A tyrosine on a β-strand, with loops and helices nearby, marks the site this nanobody is modelled against. The target is a HAD-IIIA family hydrolase from Nitrospirales, possibly a single domain of it.

Target sequence: MFATDVDGVLTDAGMYYGESGEELKKFHTRDGMGIKLLQAQGLITAIITMENTKIVARRGKKLGIPEVFQGAKDKVAVLGHLSEKYGIPFAQMAYIGDDVNDVEALKAVGYAAAPADCVEQVRQVVHYVCKKNGGDGAVREFIDRILAVKSSQ

Starting nanobody: QVQLQESGGGLVQAGGSLRVSCAASGRTSSLGAMAWFRQAPGKEREFLAAMNFFGITQYGDSVRGRFTISRDYAKNSVDLQLDGLRPEDTAVYYCAATDEGRRLSRPESYSYWGQGTQVTVSS

All structures and binding changes here are computed, and none has been checked by experiment. Numbering runs sequentially along each chain. Substitutions are always in the binder and are made on the parent sequence, the best design so far.

## Variant 1

Binder F54, in CDR2, lies against target Q92, M93, A94, G110 and Y111, while E100 in CDR3 grazes target A91. What does F54P/E100F do?

Result: Predicted binding is greatly reduced, and no reliable pose emerges. Proline probably cannot fill the ring's space and may distort the loop, though E100F could contribute.

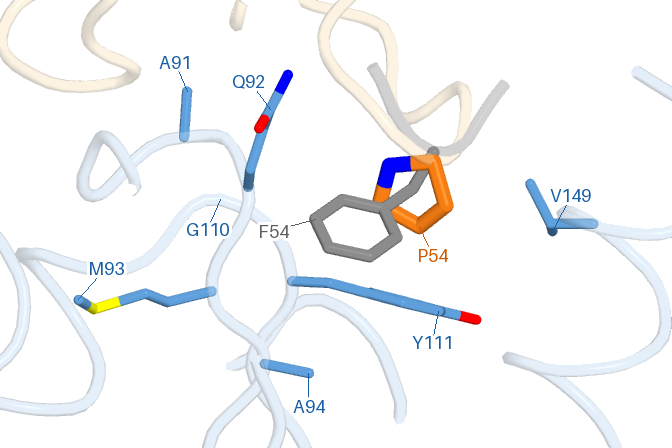
F54P beside target Q92, M93 and Y111, with the old side chain gray, the new one orange and target residues blue. These views use one predicted model apiece and draw its polar contacts as dashes; the description keeps to bonds found in a majority of the models.

## Variant 2

In CDR1, S30 brushes target P89 and Q92, and in CDR2, F53 rests on the same glutamine. How does S30R/F53L fare?

Result: It is predicted to bind worse. The R30 backbone hydrogen-bonds to target Q92, and L53 still touches that residue. Leucine may cover it less well than a flat ring does.

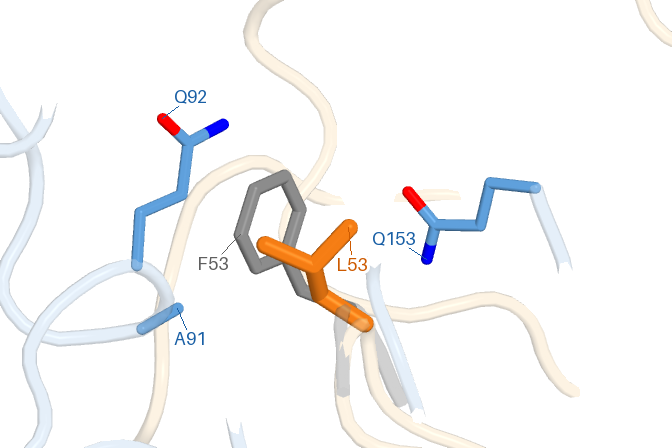
F53L with target A91, Q92 and Q153.

## Variant 3

Near F54 and its broad contact patch, binder I56 meets target Y111 and H127. Binder D99 skims target P89 and A91. What follows from F54R/I56L/D99N?

Result: The variant is predicted to bind far worse and cannot be placed with confidence. Putting a charge in the ring's largely nonpolar seat is a plausible cause, but the substitutions are not tested separately.

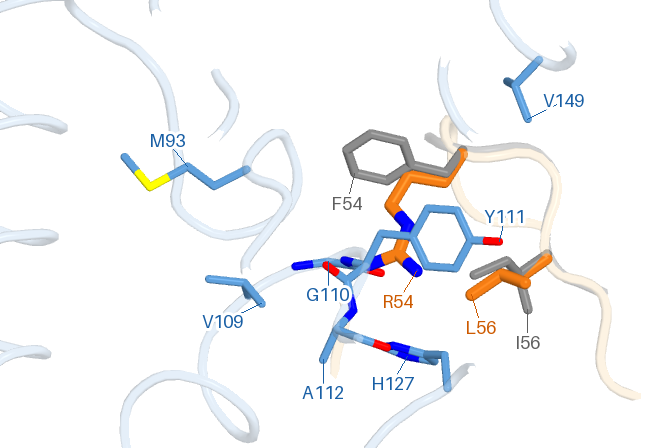
F54R and I56L laid onto the parent's pose, near target M93, Y111 and H127.

## Variant 4

Binder F53 leans on target Q92, while G55 has no steady partner. What is the effect of F53Y/G55Q?

Result: Predicted binding is improved, and this becomes the parent sequence. Y53 keeps the ring contact, while Q55 reaches target V149 and hydrogen-bonds to target S152. That added reach may explain the gain, although the tyrosine could also help.

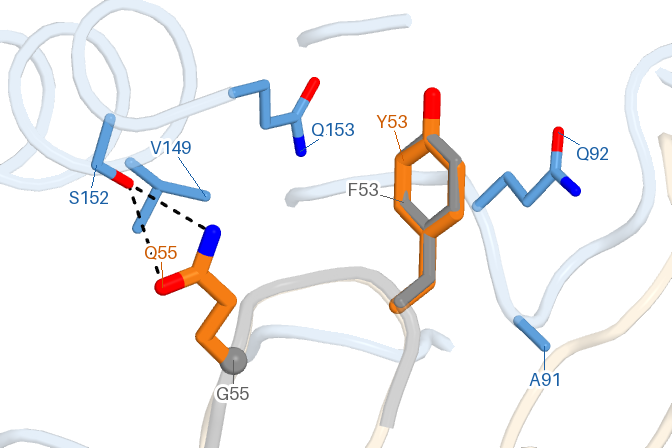
F53Y and G55Q with target Q92, V149 and S152.

## Variant 5

Target Q92 has a hydrogen bond with the backbone of binder S29 and lies against the Y53 ring. What happens with S29E/Y53T?

Result: Predicted binding falls sharply. E29 keeps the backbone bond, but T53 leaves the glutamine and bonds through its backbone to target Q153. Losing the ring's packing seems the likelier cost.

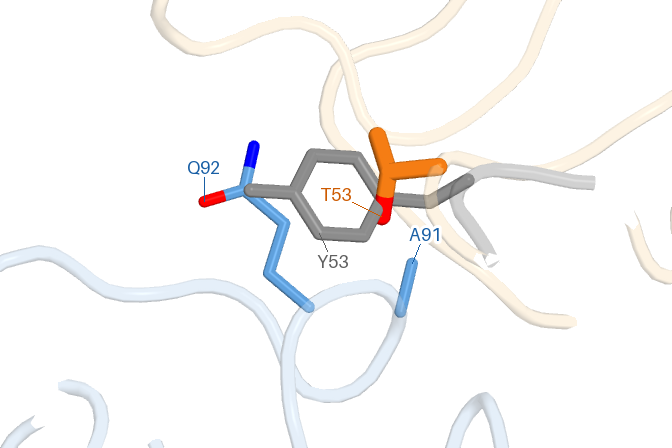
Y53T beside target A91 and Q92.

## Variant 6

Binder L31 bonds through its backbone to target Q92, which Y53 also touches, and I56 sits against target Y111 and H127. How does L31S/Y53H/I56N compare?

Result: Much weaker binding is predicted, with no dependable pose. All three replacements are more polar, so the variant probably buries less hydrophobic surface.

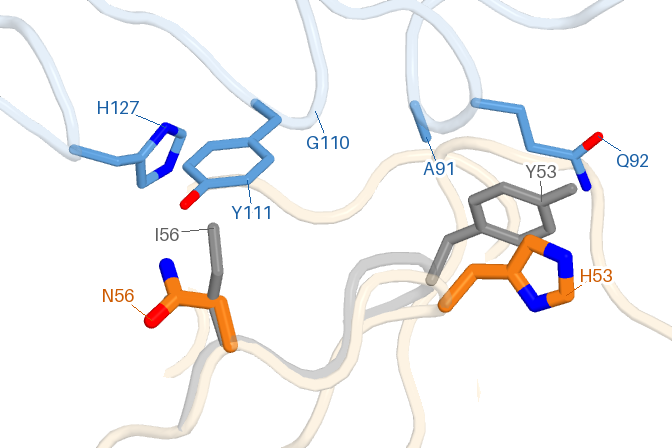
I56N and Y53H laid onto the parent's pose, with target Q92, Y111 and H127.

## Variant 7

Binder F54 spans the patch from target Q92 to Y111. Binder R102 hydrogen-bonds to the target backbone at L106, K107 and V125, and lies along K107 and H127. What does F54L/R102H bring?

Result: Predicted binding drops steeply, leaving no trustworthy pose. Leucine is hydrophobic but perhaps too small for this patch, and histidine lacks arginine's reach. Either loss could be responsible.

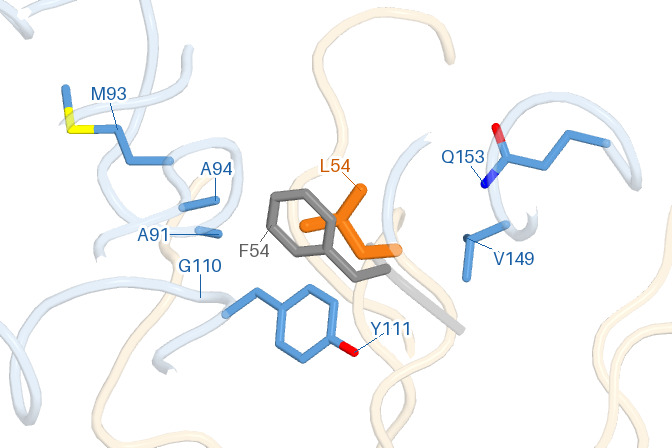
F54L among target M93, A94, G110 and Y111.

## Variant 8

Binder S29 has a backbone bond to target Q92, while S30 only grazes target P89 and Q92. What comes of S29D/S30R?

Result: The pair is predicted to bind better and is carried forward. D29 retains the bond, and R30 lies on target P89 and hydrogen-bonds to the backbone of G87. Arginine's length seems to suit this loop. In variant 2 it did not make these contacts, so its value may depend on its neighbours.

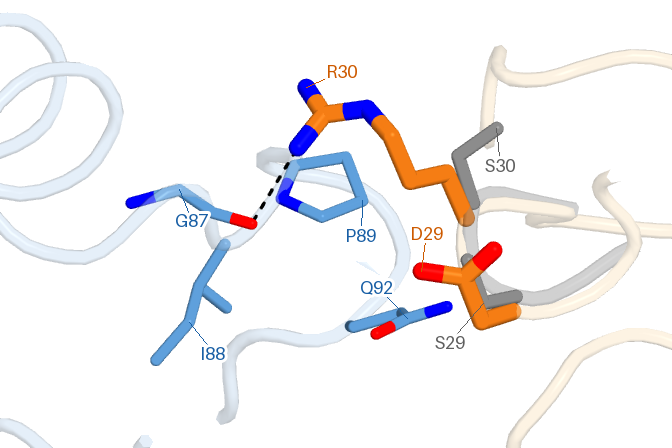
S30R and S29D with target G87, P89 and Q92.

## Variant 9

Binder Y53 covers target Q92, and G101 lightly touches target A91. How does Y53R/G101L affect the complex?

Result: It is predicted to bind far worse, and no convincing pose is found. A flexible, charged chain may be a poor stand-in for the ring, or leucine may crowd CDR3.

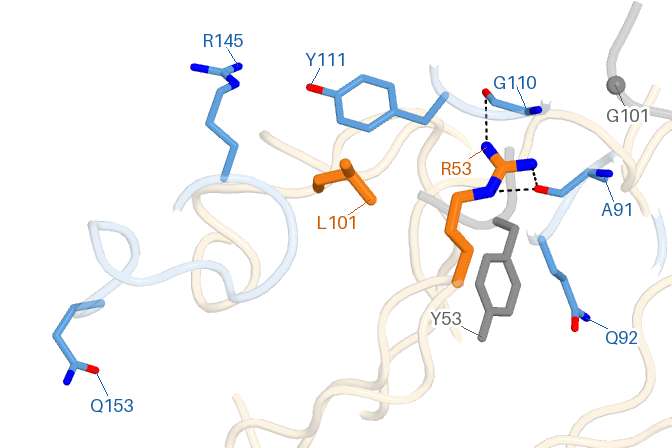
Y53R and G101L near target A91, Q92 and G110.

## Variant 10

Binder R30 engages target G87 and P89, and the L31 backbone bonds to target Q92. What about R30I/L31D?

Result: Predicted binding is reduced. D31 hydrogen-bonds to target Q92, but I30 finds no lasting contact and D29 loses its backbone bond. The aspartate apparently cannot make up for a looser CDR1.

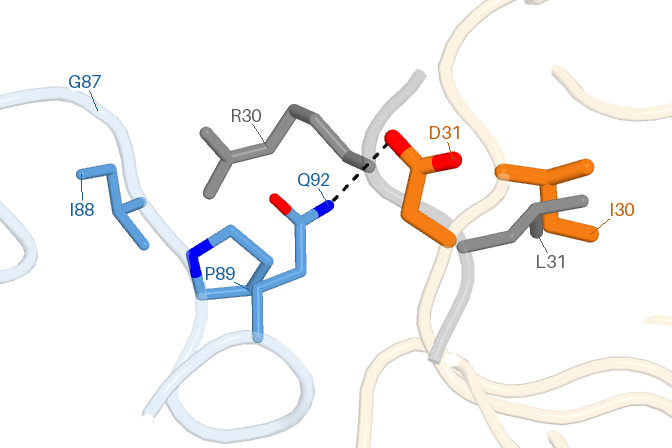
L31D and R30I with target G87, P89 and Q92.

## Variant 11

Binder Q58 has no stable contact, E100 brushes target A91, and R102 lies on target K107 and bonds to its backbone. Where does Q58Y/E100R/R102G lead?

Result: Better binding is predicted, giving a new parent sequence with a shifted pose. The G102 backbone bonds to target H127, G101 pairs backbone to backbone with target A108, and F54 reaches target I146. Binder N52 and F54 lose their contacts with target G110, and Q55 loses its bond to target S152. Y58 and R100 make only glancing contacts. Glycine may let CDR3 settle closer, though no substitution can take sole credit.

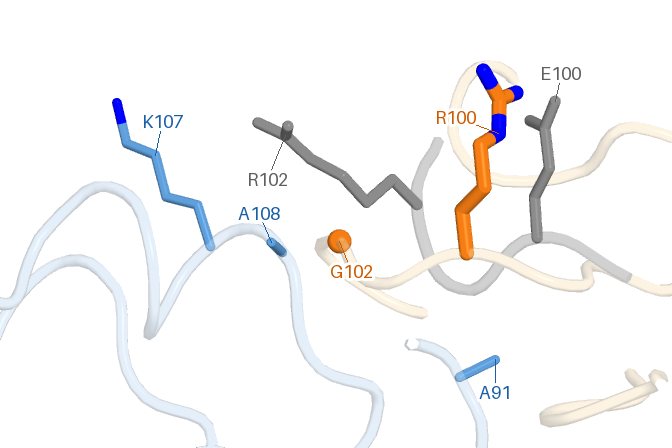
R102G and E100R with target A91, K107 and A108.

## Variant 12

Binder Q55 rests on target V149, and I56 on target Y111. What does Q55Y/I56W change?

Result: Predicted binding is much reduced. Both contacts persist, while Y55 adds target Q153 and W56 adds target H127. The contacts do not explain the loss, although two bulky rings might strain CDR2.

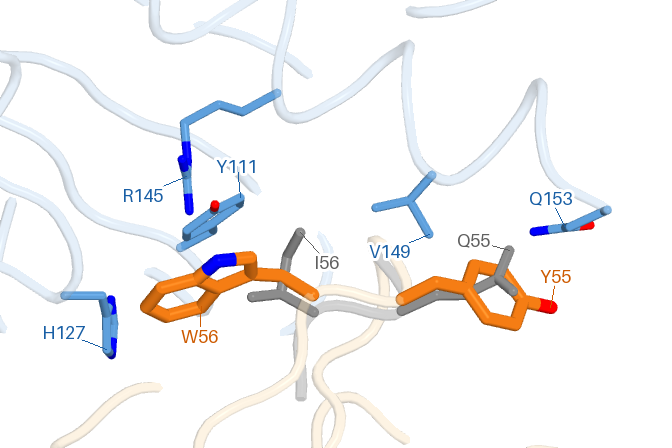
I56W and Q55Y with target Y111, H127, V149 and Q153.

## Variant 13

Binder Q55 touches target V149, and G101 bonds to target A108. Binder R103 lies on target V125 and hydrogen-bonds to the backbone of Q124 and V126. How does Q55A/G101F/R103L do?

Result: A large loss of binding is predicted. The pose moves, A55 and L103 lose steady contact, and F101 presses on target A108 without the backbone bond. The G102 bond to target H127 also goes, as does F54's contact with target I146. New bonds from binder N52 and Y53 to target G110 and K150 apparently cannot replace the CDR3 network.

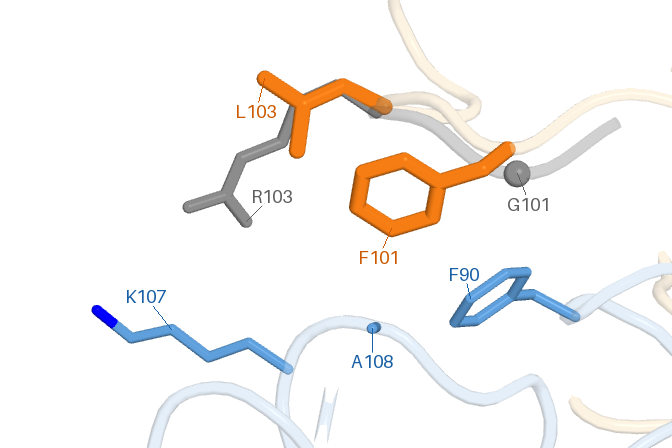
G101F and R103L near target K107 and A108, with the old binder laid onto the new pose.

## Variant 14

Binder R30 holds target G87 and P89, while I56 meets target Y111. What is the outcome of R30G/I56L?

Result: This variant is predicted to bind much worse. G30 only skims the target loop, whereas L56 keeps target Y111 and adds V149. The missing arginine is the more likely cause, but leucine is not cleared.

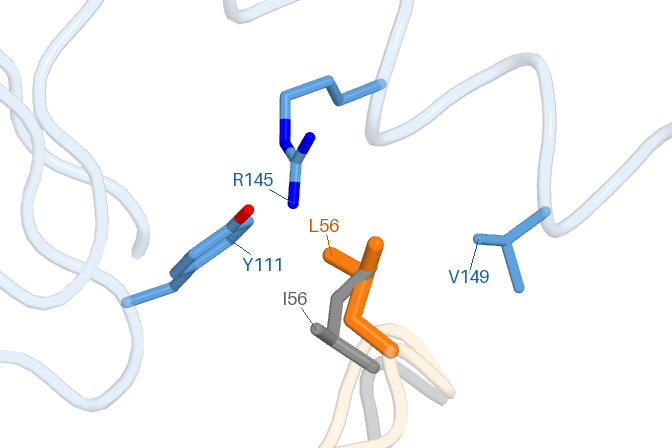
I56L with target Y111, R145 and V149.

## Variant 15

Binder F54 nestles among target Q92, M93, A94, Y111 and I146, and R30 reaches target G87 and P89. What does R30Y/F54V yield?

Result: Predicted binding is far weaker. V54 keeps only target Y111, and Y30 lies on target P89 without bonding to G87. Binder Y53 gains contacts with target A91, M93 and G110, seemingly too little to compensate.

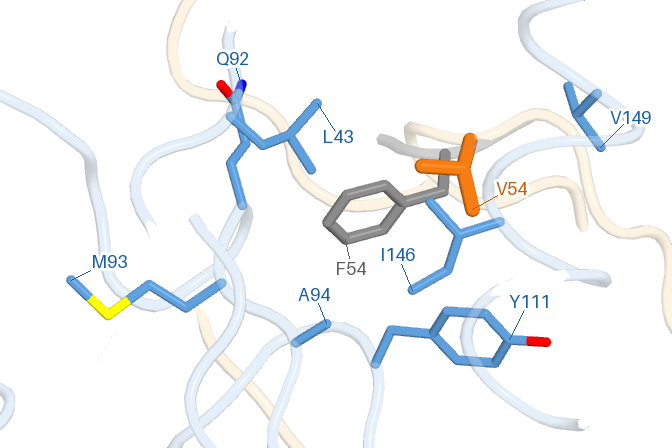
F54V among target Q92, M93, A94, Y111 and I146.

## Which design comes out ahead?

Variant 11 is the best overall, with a confidently modelled interface, and is predicted to bind far better than the start. It carries S29D/S30R/F53Y/G55Q/Q58Y/E100R/R102G.

Final sequence: QVQLQESGGGLVQAGGSLRVSCAASGRTDRLGAMAWFRQAPGKEREFLAAMNYFQITYYGDSVRGRFTISRDYAKNSVDLQLDGLRPEDTAVYYCAATDRGGRLSRPESYSYWGQGTQVTVSS

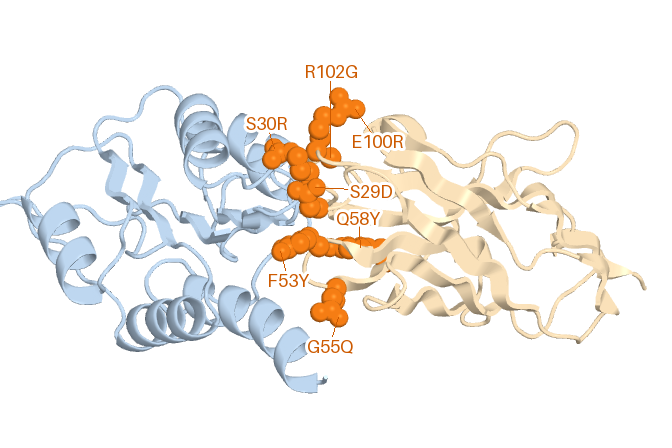
The final complex, with the target pale blue, the binder pale orange and side chains that differ from the start as orange spheres.

## What does this target want from a binder?

Every variant combines substitutions, so preferences at single positions are inferences. In CDR2, the predictions favor phenylalanine at 54, against target M93, A94, Y111 and I146, and tyrosine or phenylalanine at 53, over target Q92. Medium-sized Q55 and I56 cover target V149 and Y111.

Around that core, they favor hydrogen bonds involving backbone. Binder positions 29 and 31 hold target Q92, while D99, G101 and G102 hold target A91, A108 and H127. Arginines at 30 and 103 supply long donors for the target backbone at G87, Q124 and V126.

The predictions argue against replacing F54, putting a small or charged residue at 53, placing large rings at both 55 and 56, adding bulk at 101, or giving up the arginine at 30 or 103.